The site on this chemotaxis protein poses a mixed chemical problem. Loops and the ends of helices and strands bring charged side chains, open backbone and greasy patches close together. An antibody must cover the nonpolar surface while giving a partner to each polar group that it shields from water.

Target sequence: MPLPIVIADDSLLARKLLTKALPGGWDVEVTYAANGREALALYRDGKASVMFLDLTMPDMSGYQVLETLRHEDLNTFVIVVSADIQPQAQARVRELGAIAFVAKPVTSEALLPILKEYGLYA

Starting antibody Fv: VH: QVQLQQPGAELVKPGASVKMSCKASGYNITSRMTTWVKQRPGQGLEWIGDINARSGKANYNEKFKSKATLTVDTSSSTAYMQLRSLTSEDSAVYYCARSESYGPRFLEPLAYWGQGTSVTVSS VL: DIVLTQSPVSLAVSLGQRATISCRASESESTPLANAMYWYQQKPGQAPKLLIYRTSKLESGIPARFSGSGSRTDFTLTIHPVEADDVATYYCQQRNSTSSTFGGGTKLEIK

Modelled complex:
């Protein structure tokens, strides 16, 4: 069964670029969210074994999504994808339970070690 | 420094209930899951359940759903476990433990442990 | 439900030699990441102590002679070289989204 993953970013270009950066041969089923509420709905629908999460989205930020996921026992692997590389942003998302922080633009080279560490990719 | 304080011993009668505490210090109890583990004399570790202090939601081992109730009082930074309808099979050491936050709940190791409460059920 | 089977139940190892402890998970269909294993050391009268998390990561303050490996359903804790301070019972642990399970334990002795 393919691994269900969510890419949550309000930018269509960002969602397309991240999709292209996914490692080749990774058996996944991708679903997209354009905002935090859509991301949470997909998570609650069981479509987010992994969530790639942008921090800056309208209505509900990636931080608010993480806080909500933590309240709901964080039953997803969250990889934060952001242009904001400040150390305090990285520290905060890890405190909220993200497994990794990846700077934009995302590359397969940056993703592969994270995915292998958590047994998400062979 | 992170500490989990548990009472050392409880002597209880069959059929009664016992409620034991796990007082957290050195961290905010709402920032980590609190886990409860049973160990009978000379035997291994059994997971009872865990509780998210922020939501109050508990997850239980099916074996313990009718035996244990997990609660948390965030104002006193204390987690509680109540065991009901005690029998000799409930005589054990009961540990509370705190996870580290390394991602999803099911990846969190139990890095900090209380010293355990020894429950003895005797007639 | 995950069942963890540790082997052996006990072993005796000479000082300076290698101890190998196995933990086998029954299955992992309910979690995407049943590849994560946790190892604990417990001495009599003491609480368990975390040694290894996420299969191969050494906890802070744990000597490098402890190591973990494995994947899927088969995991190993290795102690090399074995020292007198390593006399203890060792437990593996695996978790999924709804539950957590410990192995039955392996008692290590010095022969």
């Amino acid at each position: 069964m393919p691994l269900p993953i969510v890419i949550a970013d309000d930018s269509l270009l960002a969602r397309k670029l991240l999709t292209k950066a996914l490692p080749g041969g990774w058996d996944v089923e991708v679903t997209y969210a354009a905002n935090g509420r859509e991301a949470l709905a997909l998570y609650r629908d069981g479509k987010a074994s992994v969530m790639f999460l942008d921090l800056t989205m309208p209505d509900m930020s990636g931080y608010q999504v993480l806080e909500t996921l933590r309240h709901e026992d964080l039953n997803t692997f969250v990889i934060v994808v952001s242009a904001d590389i400040q150390p305090q942003a990285q520290a905060r998302v890890r405190e909220l339970g993200a497994i990794a922080f990846v700077a934009k633009p995302v590359t397969s080279e940056a993703l592969l070690p994270i995915l292998k560490e958590y047994g998400l990719y062979a | 420094q992170v500490q989990l304080q548990q009472p050392g011993a409880e002597l209880v009668k069959p059929g009664a209930s016992v409620k034991m505490s796990c007082k957290a210090s050195g961290y905010n109890i709402t920032s980590r899951m609190t886990t409860w583990v049973k160990q009978r004399p000379g035997q291994g570790l059994e997971w009872i359940g865990d509780i998210n202090a922020r939501s109050g939601k508990a997850n239980y081992n099916e074996k313990f759903k009718s035996k244990a109730t997990l609660t948390v009082d965030t104002s006193s930074s204390t987690a509680y476990m109540q065991l009901r309808s005690l029998t000799s099979e409930d005589s054990a050491v009961y540990y509370c433990a705190r996870s580290e936050s390394y991602g999803p709940r099911f990846l969190e190791p139990l890095a900090y442990w209380g010293q355990g409460t020894s429950v003895t059920v005797s007639s | 439900d995950i069942v963890l089977t540790q082997s052996p139940v006990s072993l005796a190892v000479s000082l300076g030699q290698r101890a190998t402890i196995s933990c086998r998970a029954s299955e992992s269909e309910s979690t995407p990441l049943a590849n994560a294993m946790y190892w604990y050391q417990q001495k009599p009268g003491q609480a368990p102590k975390l040694l290894i998390y996420r299969t191969s990561k050494l906890e802070s303050g744990i000597p490098a002679r402890f190591s973990g490996s494995g994947s899927r359903t088969d995991f190993t804790l290795t102690i090399h070289p074995v020292e007198a301070d390593d006399v203890a019972t060792y437990y593996c642990q695996q978790r999924n989204s709804t539950s957590s399970t410990f192995g039955g334990g392996t008692k290590l002795e010095i022969k």

HC and LC denote the antibody's heavy and light chains, each numbered sequentially rather than by an antibody scheme. All the structures and binding effects here come from computation, not from measurement. Each mutant is compared with the baseline, the best design up to that point.

## Mutant 1: HC N52K

HC N52K puts a long, positive side chain in place of a compact amide in CDR-H2. The starting design has no reliable pose, so N52 has no contacts to assign. The substitution is predicted to impair binding. The mutant has no reliable pose either, which leaves the cause unclear, and the baseline stays.

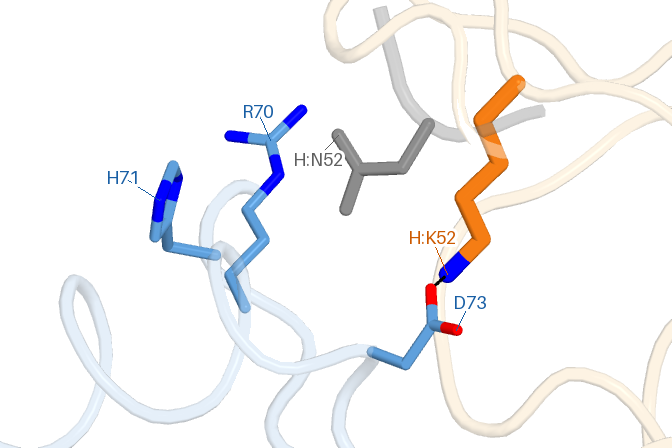
HC N52K near target R70, H71 and D73, with the old side chain in gray, the new one in orange and target residues in blue. Dashes in these pictures mark polar contacts in a single prediction; the text counts only contacts that most of the models share.

## Mutant 2: HC R54Y/K57R

Still without known contacts, CDR-H2 takes HC R54Y/K57R, trading one positive residue for an aromatic ring and the other for arginine. The pair is predicted to improve binding and becomes the baseline.

A pose now emerges, with HC Y54 against target H71 and HC R57 in a salt bridge with target D73. A ring suits the flat face of histidine, and arginine can offer a carboxylate paired hydrogen bonds. Either substitution, or both, could account for the gain.

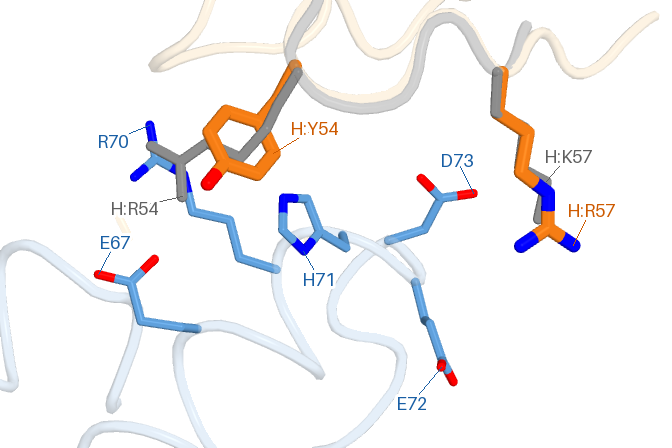
HC R54Y/K57R with target E67, R70, H71, E72 and D73.

## Mutant 3: HC N28T

HC N28T changes a CDR-H1 residue that has no lasting contact with the target. It is predicted to be harmless, with no clear benefit, and is not kept. Threonine also stays off the interface, which probably explains the indifference.

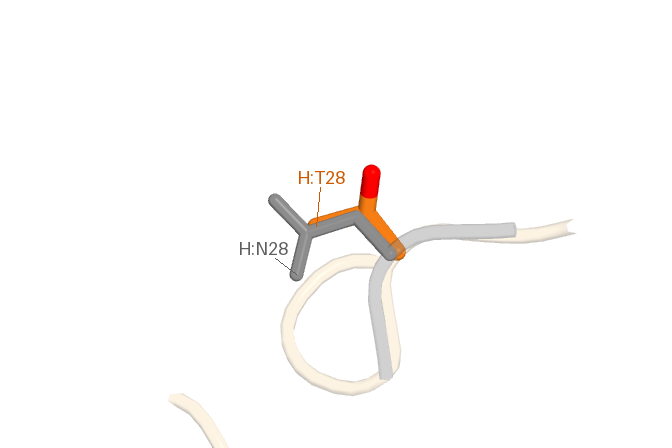
HC N28T, with no target residue close enough to draw.

## Mutant 4: HC E108Q and LC S97G

HC E108Q removes a charge from CDR-H3, and LC S97G removes a side chain from CDR-L3. E108 has no steady target contact, while S97 only grazes target N75. Together they are predicted to be helpful, and both are carried forward.

Neither new residue holds a contact, and HC F106 loses its packing on target F77, so contacts do not explain the gain. Less negative charge or altered loop flexibility might contribute, but the two effects cannot be separated.

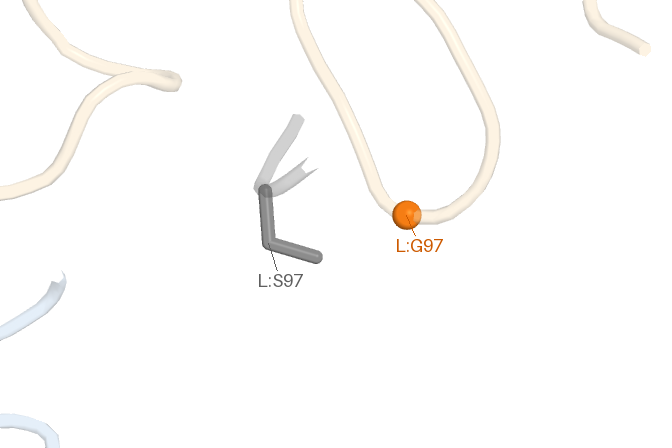
LC S97G, with the old binder laid onto the new pose and no target residue near enough to show.

## Mutant 5: HC G103F and LC A34L

HC G103F and LC A34L both add hydrophobic bulk. G103, in CDR-H3, lightly brushes target L74, T76 and F77, while A34, in CDR-L1, makes no steady contact. The combination is predicted to be very harmful and is dropped. No dependable pose remains. Crowding is plausible, though this mutant alone cannot say at which position.

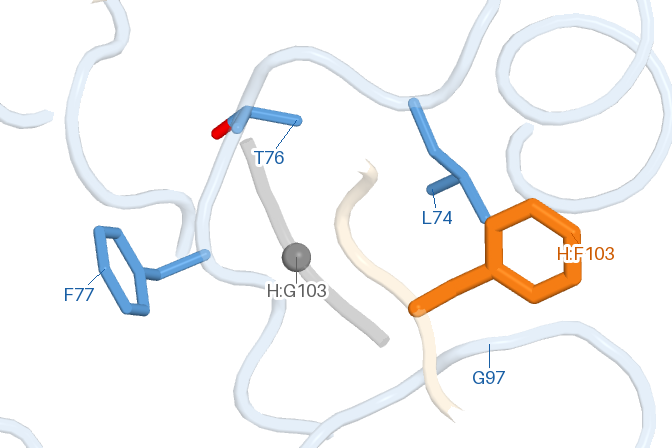
HC G103F with target L74, T76, F77 and G97.

## Mutant 6: HC G103F

Here HC G103F stands alone, replacing the glycine that skims target L74, T76 and F77. The ring is predicted to impair binding, so glycine stays.

HC F103 packs against target T76, V78 and G97, and HC Y102 gains a contact with target R70. The added packing evidently does not pay for the change. Glycine allows close approach and backbone angles that other residues resist, and the loop may depend on either.

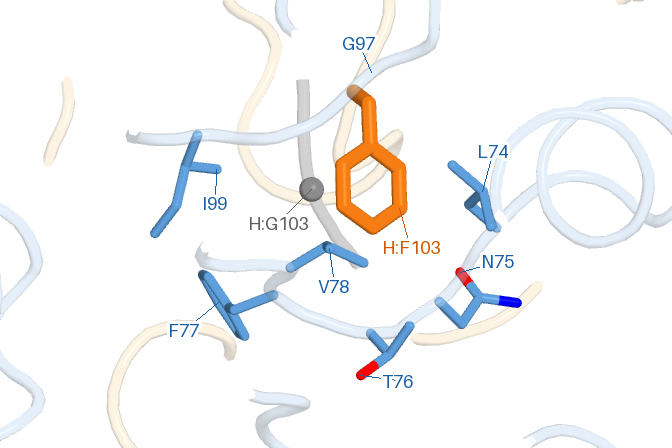
HC G103F among target L74, N75, T76, F77, V78, G97 and I99.

## Mutant 7: HC G103F and LC P32I

HC G103F is now paired with LC P32I. The glycine lies lightly against target L74, T76 and F77, and the CDR-L1 proline has no steady partner. This mutant is predicted to impair binding severely and is set aside.

HC F103 rests on target L74 and G97, and LC I32 on target L3 and L120. HC F106 also gains target F77, and HC L107 gains target Y118. Losing a glycine and a proline together may distort the loops more than these greasy contacts can repay.

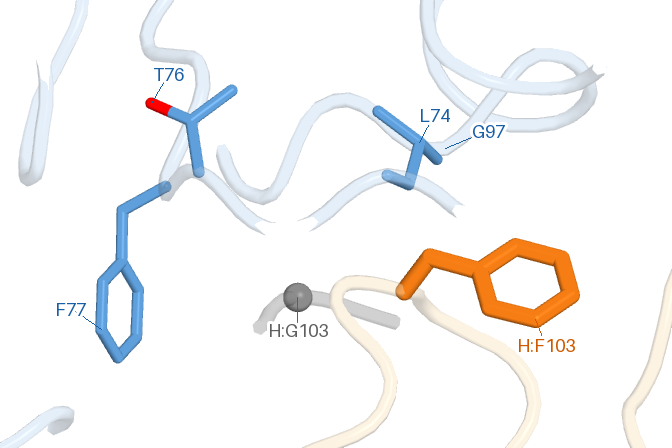
HC G103F beside target L74, T76, F77 and G97.

## Mutant 8: HC R57M

HC R57 packs on target D73 and forms a salt bridge with it, and HC R57M substitutes a long but uncharged side chain. The change is predicted to be harmful, so arginine remains.

Methionine only grazes target H71, while HC F106 regains target F77. The likely cost is the lost charge pair, since a thioether is a poor partner for a carboxylate.

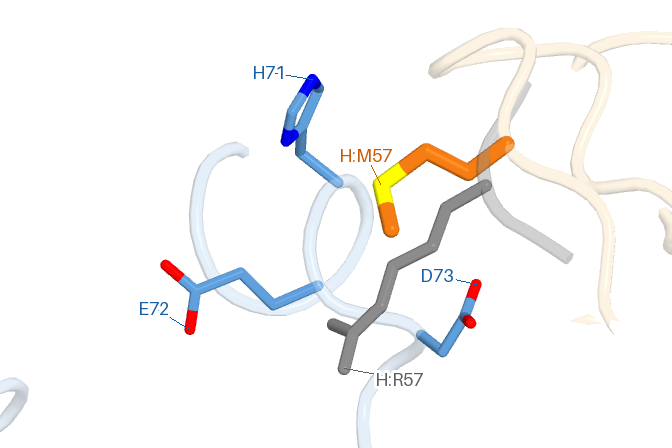
HC R57M with target H71, E72 and D73.

## Mutant 9: HC N52D and LC S99P

This mutant combines HC N52D with LC S99P. N52 hydrogen-bonds to target D73 and to the backbone of target R70, whereas S99, in CDR-L3, has no steady contact. The pair is predicted to impair binding and is not adopted.

HC D52 makes a salt bridge with target R70 in place of those hydrogen bonds, and HC S55 loses its bond to the backbone of target H71. Aspartate lacks the amide's donor group and brings negative charge near target D73. Since lysine also fares worse here, a compact neutral amide seems to fit best. LC P99 stays off the target but could share the blame.

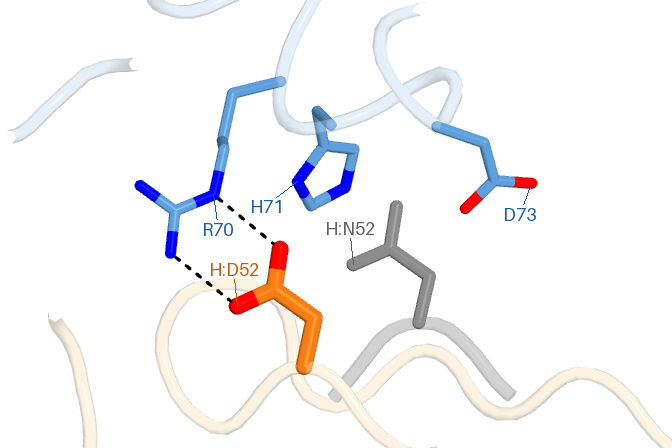
HC N52D with target R70, H71 and D73.

## Mutant 10: LC P32I

LC P32I by itself replaces a proline with no steady target contact. Binding is predicted to be essentially unchanged, and the baseline stands. Isoleucine makes no steady contact either. Its packing in mutant 7, and the extra penalty there, therefore seem to depend on HC F103: substitutions need not add up independently.

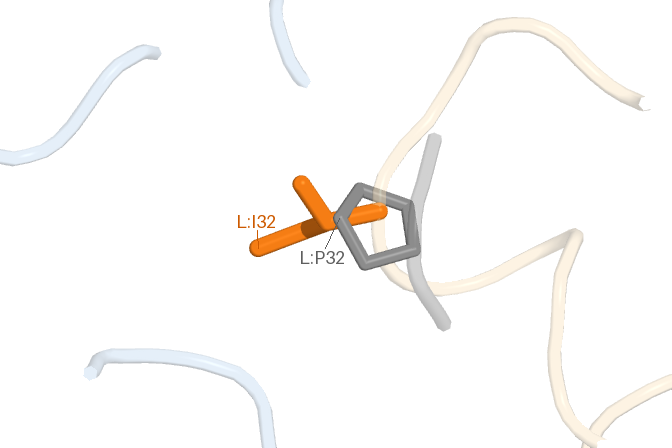
LC P32I, with no target residue in drawing range.

## Mutant 11: LC A34L/N96L

LC A34L/N96L places leucines in CDR-L1 and CDR-L3, where neither original residue steadily touches the target. They are predicted to be harmful, and neither is kept.

The leucines also miss the target, although HC F106 picks up target F77 and HC L107 picks up target Y118. These contacts do not explain the loss, which may arise from disturbed packing within the antibody.

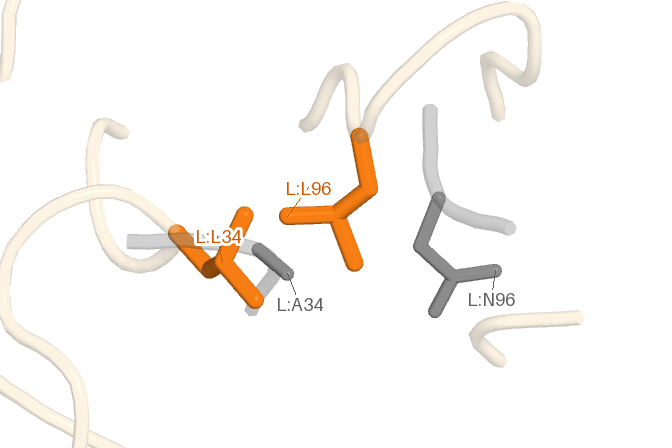
LC A34L/N96L, with no target residue close enough to appear.

## Mutant 12: HC P104N

HC P104N replaces a CDR-H3 proline that lies against target N75, T76 and F77. Asparagine is predicted to impair binding, and proline is retained.

Of those partners, HC N104 keeps only F77. HC Y102, F106 and L107 gain packing on target R70, F77 and Y118 respectively, but HC S55 loses its hydrogen bond to the target H71 backbone. Proline probably supplies both a snug nonpolar surface and a restraint on the loop's shape.

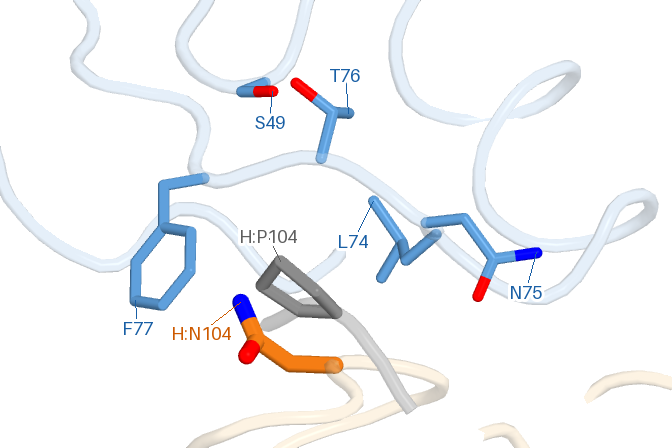
HC P104N with target S49, L74, N75, T76 and F77.

## Mutant 13: HC M33A/R57K

HC M33A/R57K alters residues that both pack on target D73: M33 from CDR-H1, and R57, which also forms the salt bridge. The mutant is predicted to be harmful and is discarded.

HC A33 no longer holds a contact, HC K57 barely reaches target D73, and the bond from HC S55 to the target H71 backbone disappears. Keeping a positive charge does not preserve the salt bridge here. The aspartate's loss of close neighbours is a likely cause, though each substitution's share is unknown.

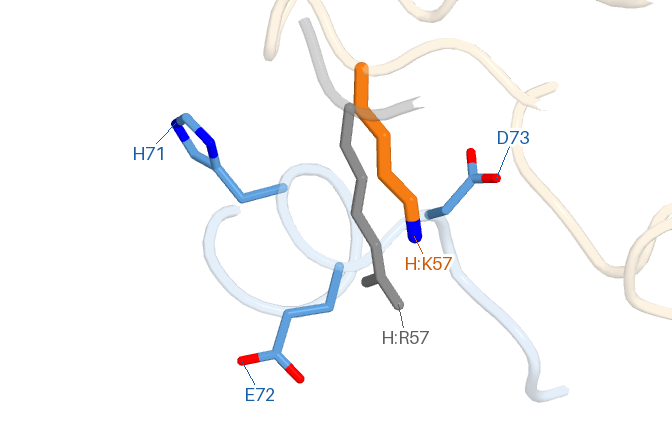
HC R57K with target H71, E72 and D73.

## Mutant 14: HC Y102W

HC Y102W enlarges a CDR-H3 ring that makes only glancing contact with target L74, F77, R94, E95 and I99. Tryptophan is predicted to improve binding, and it joins the baseline.

HC W102 packs on target D73, L74 and G97. The broader indole probably fills space that tyrosine only skims, and target G97 has no side chain to obstruct it. In this baseline, neighbouring HC G103 makes a backbone-to-backbone hydrogen bond with target L74.

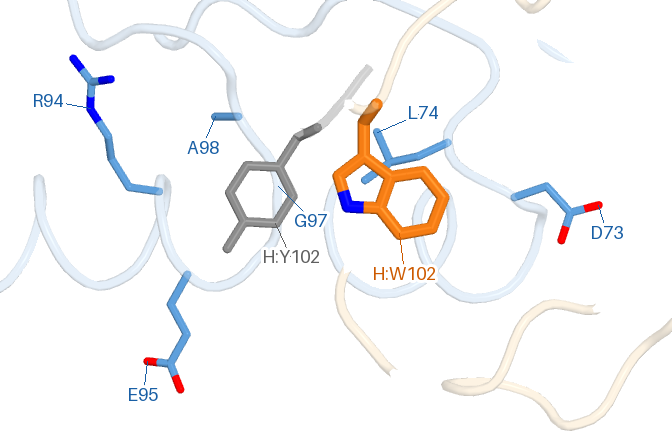
HC Y102W with target D73, L74, R94, E95, G97 and A98.

## Mutant 15: HC F106L

HC F106L swaps an aromatic residue for an aliphatic one in CDR-H3, where F106 only brushes target L3 and S49. It is predicted to be strongly harmful, and phenylalanine stays.

Leucine has no steady contact. LC L33 and K57 gain target F77 and E117 respectively, but HC T30 loses its hydrogen bond to target R70, HC M33 leaves target D73, and HC G103 loses its backbone bond to target L74. Such scattered damage suggests that the ring supports the loop arrangement despite touching little itself.

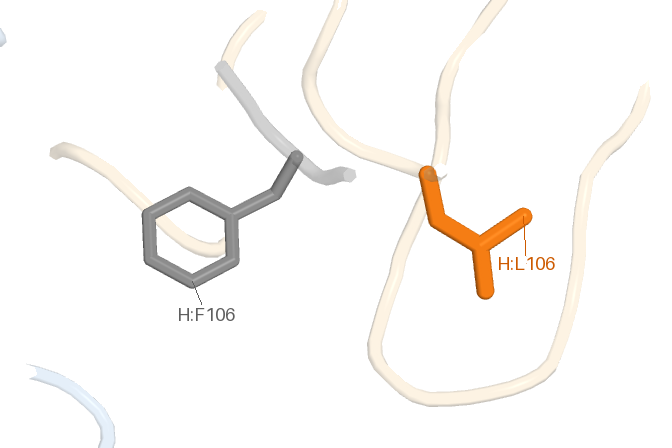
HC F106L, with the old binder laid onto the new pose and no target residue close enough to draw.

## Mutant 16: HC R57T/G103S

In HC R57T/G103S, threonine replaces an arginine that now only grazes target H71, E72 and D73, and serine replaces the glycine bonded to the target L74 backbone. The two are predicted to impair binding greatly and are rejected.

No reliable pose survives. Even a small side chain may disturb the close backbone approach at HC 103, consistent with the phenylalanine results, but the lost charge at HC 57 could also matter.

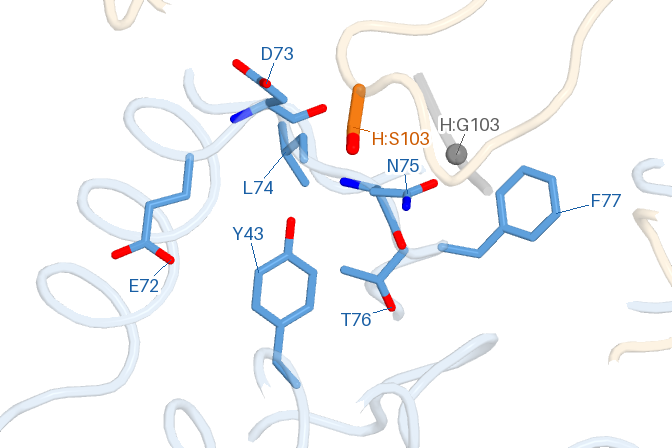
HC G103S, with the mutant laid onto the earlier pose, near target E72, D73, L74, N75, T76 and F77.

## Mutant 17: HC L107N

HC L107N puts a polar side chain of similar size where a CDR-H3 leucine packs on target F77. The substitution is predicted to be highly harmful, so leucine is kept.

Asparagine still touches target F77, as LC L33 now does, but the pose shifts. HC T30 loses its bond to target R70, HC W102 its packing on target D73, and HC G103 its backbone bond to target L74. An amide is probably a poor substitute for leucine against this hydrophobic ring.

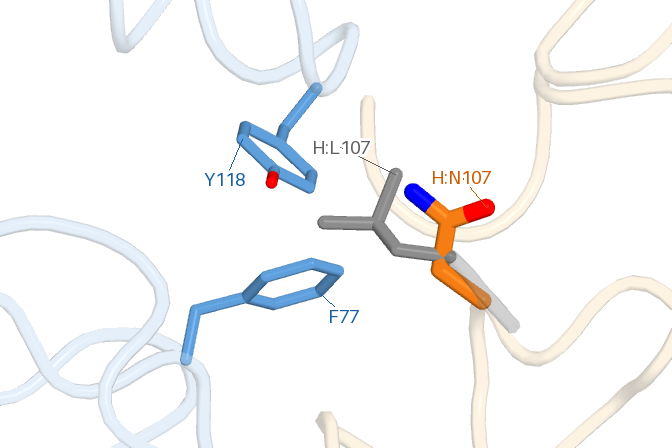
HC L107N with target F77 and Y118, the old binder laid onto the new pose.

## The resulting design

The best design is mutant 14, carrying HC R54Y/K57R/Y102W/E108Q and LC S97G. It is predicted to bind far better than the start, with moderate confidence in the modelled interface.

Final sequence: VH: QVQLQQPGAELVKPGASVKMSCKASGYNITSRMTTWVKQRPGQGLEWIGDINAYSGRANYNEKFKSKATLTVDTSSSTAYMQLRSLTSEDSAVYYCARSESWGPRFLQPLAYWGQGTSVTVSS VL: DIVLTQSPVSLAVSLGQRATISCRASESESTPLANAMYWYQQKPGQAPKLLIYRTSKLESGIPARFSGSGSRTDFTLTIHPVEADDVATYYCQQRNGTSSTFGGGTKLEIK

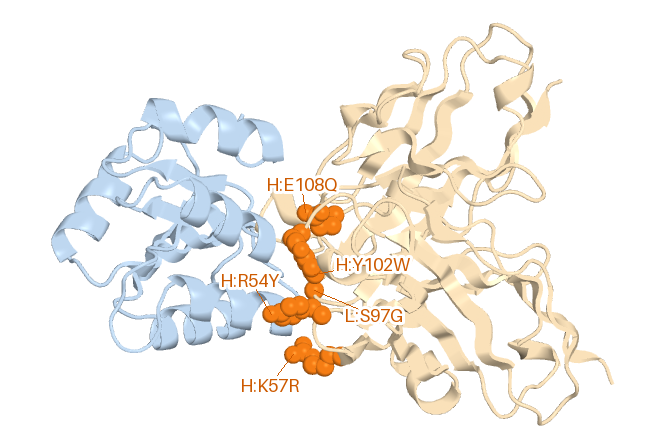
The whole final complex, with the target in pale blue, the binder in pale orange and side chains that differ from the start as orange spheres.

## What this target wants

Around target R70, H71 and D73, the predictions favor compact hydrogen-bonding residues backed by packing and positive charge. HC T30 and N52 bond to R70, HC S55 bonds to the H71 backbone, and the ring of HC Y54 covers both residues. Target D73 takes hydrogen bonds from HC N52 and N59, packing from HC M33 and a salt bridge from HC R105. Arginine is favored at HC 57, although its final contact is slight.

Along target L74 to F77, the predictions favor a closely fitted CDR-H3: a broad aromatic at 102, glycine at 103, proline at 104, phenylalanine at 106 and a nonpolar leucine at 107. The light chain completes the interface, with LC S30 and T31 bonding to the target M1 backbone, LC L33 packing on target L3 and L120, and LC R54 on target Y118 and G119. These light-chain positions remain untested.

The predictions argue against charge at HC 52, a side chain at HC 103, and amides at HC 104 or 107. They also discourage trading the fit around target R70 to L74 for greasy contacts elsewhere, which repeatedly appear in mutants expected to bind less well.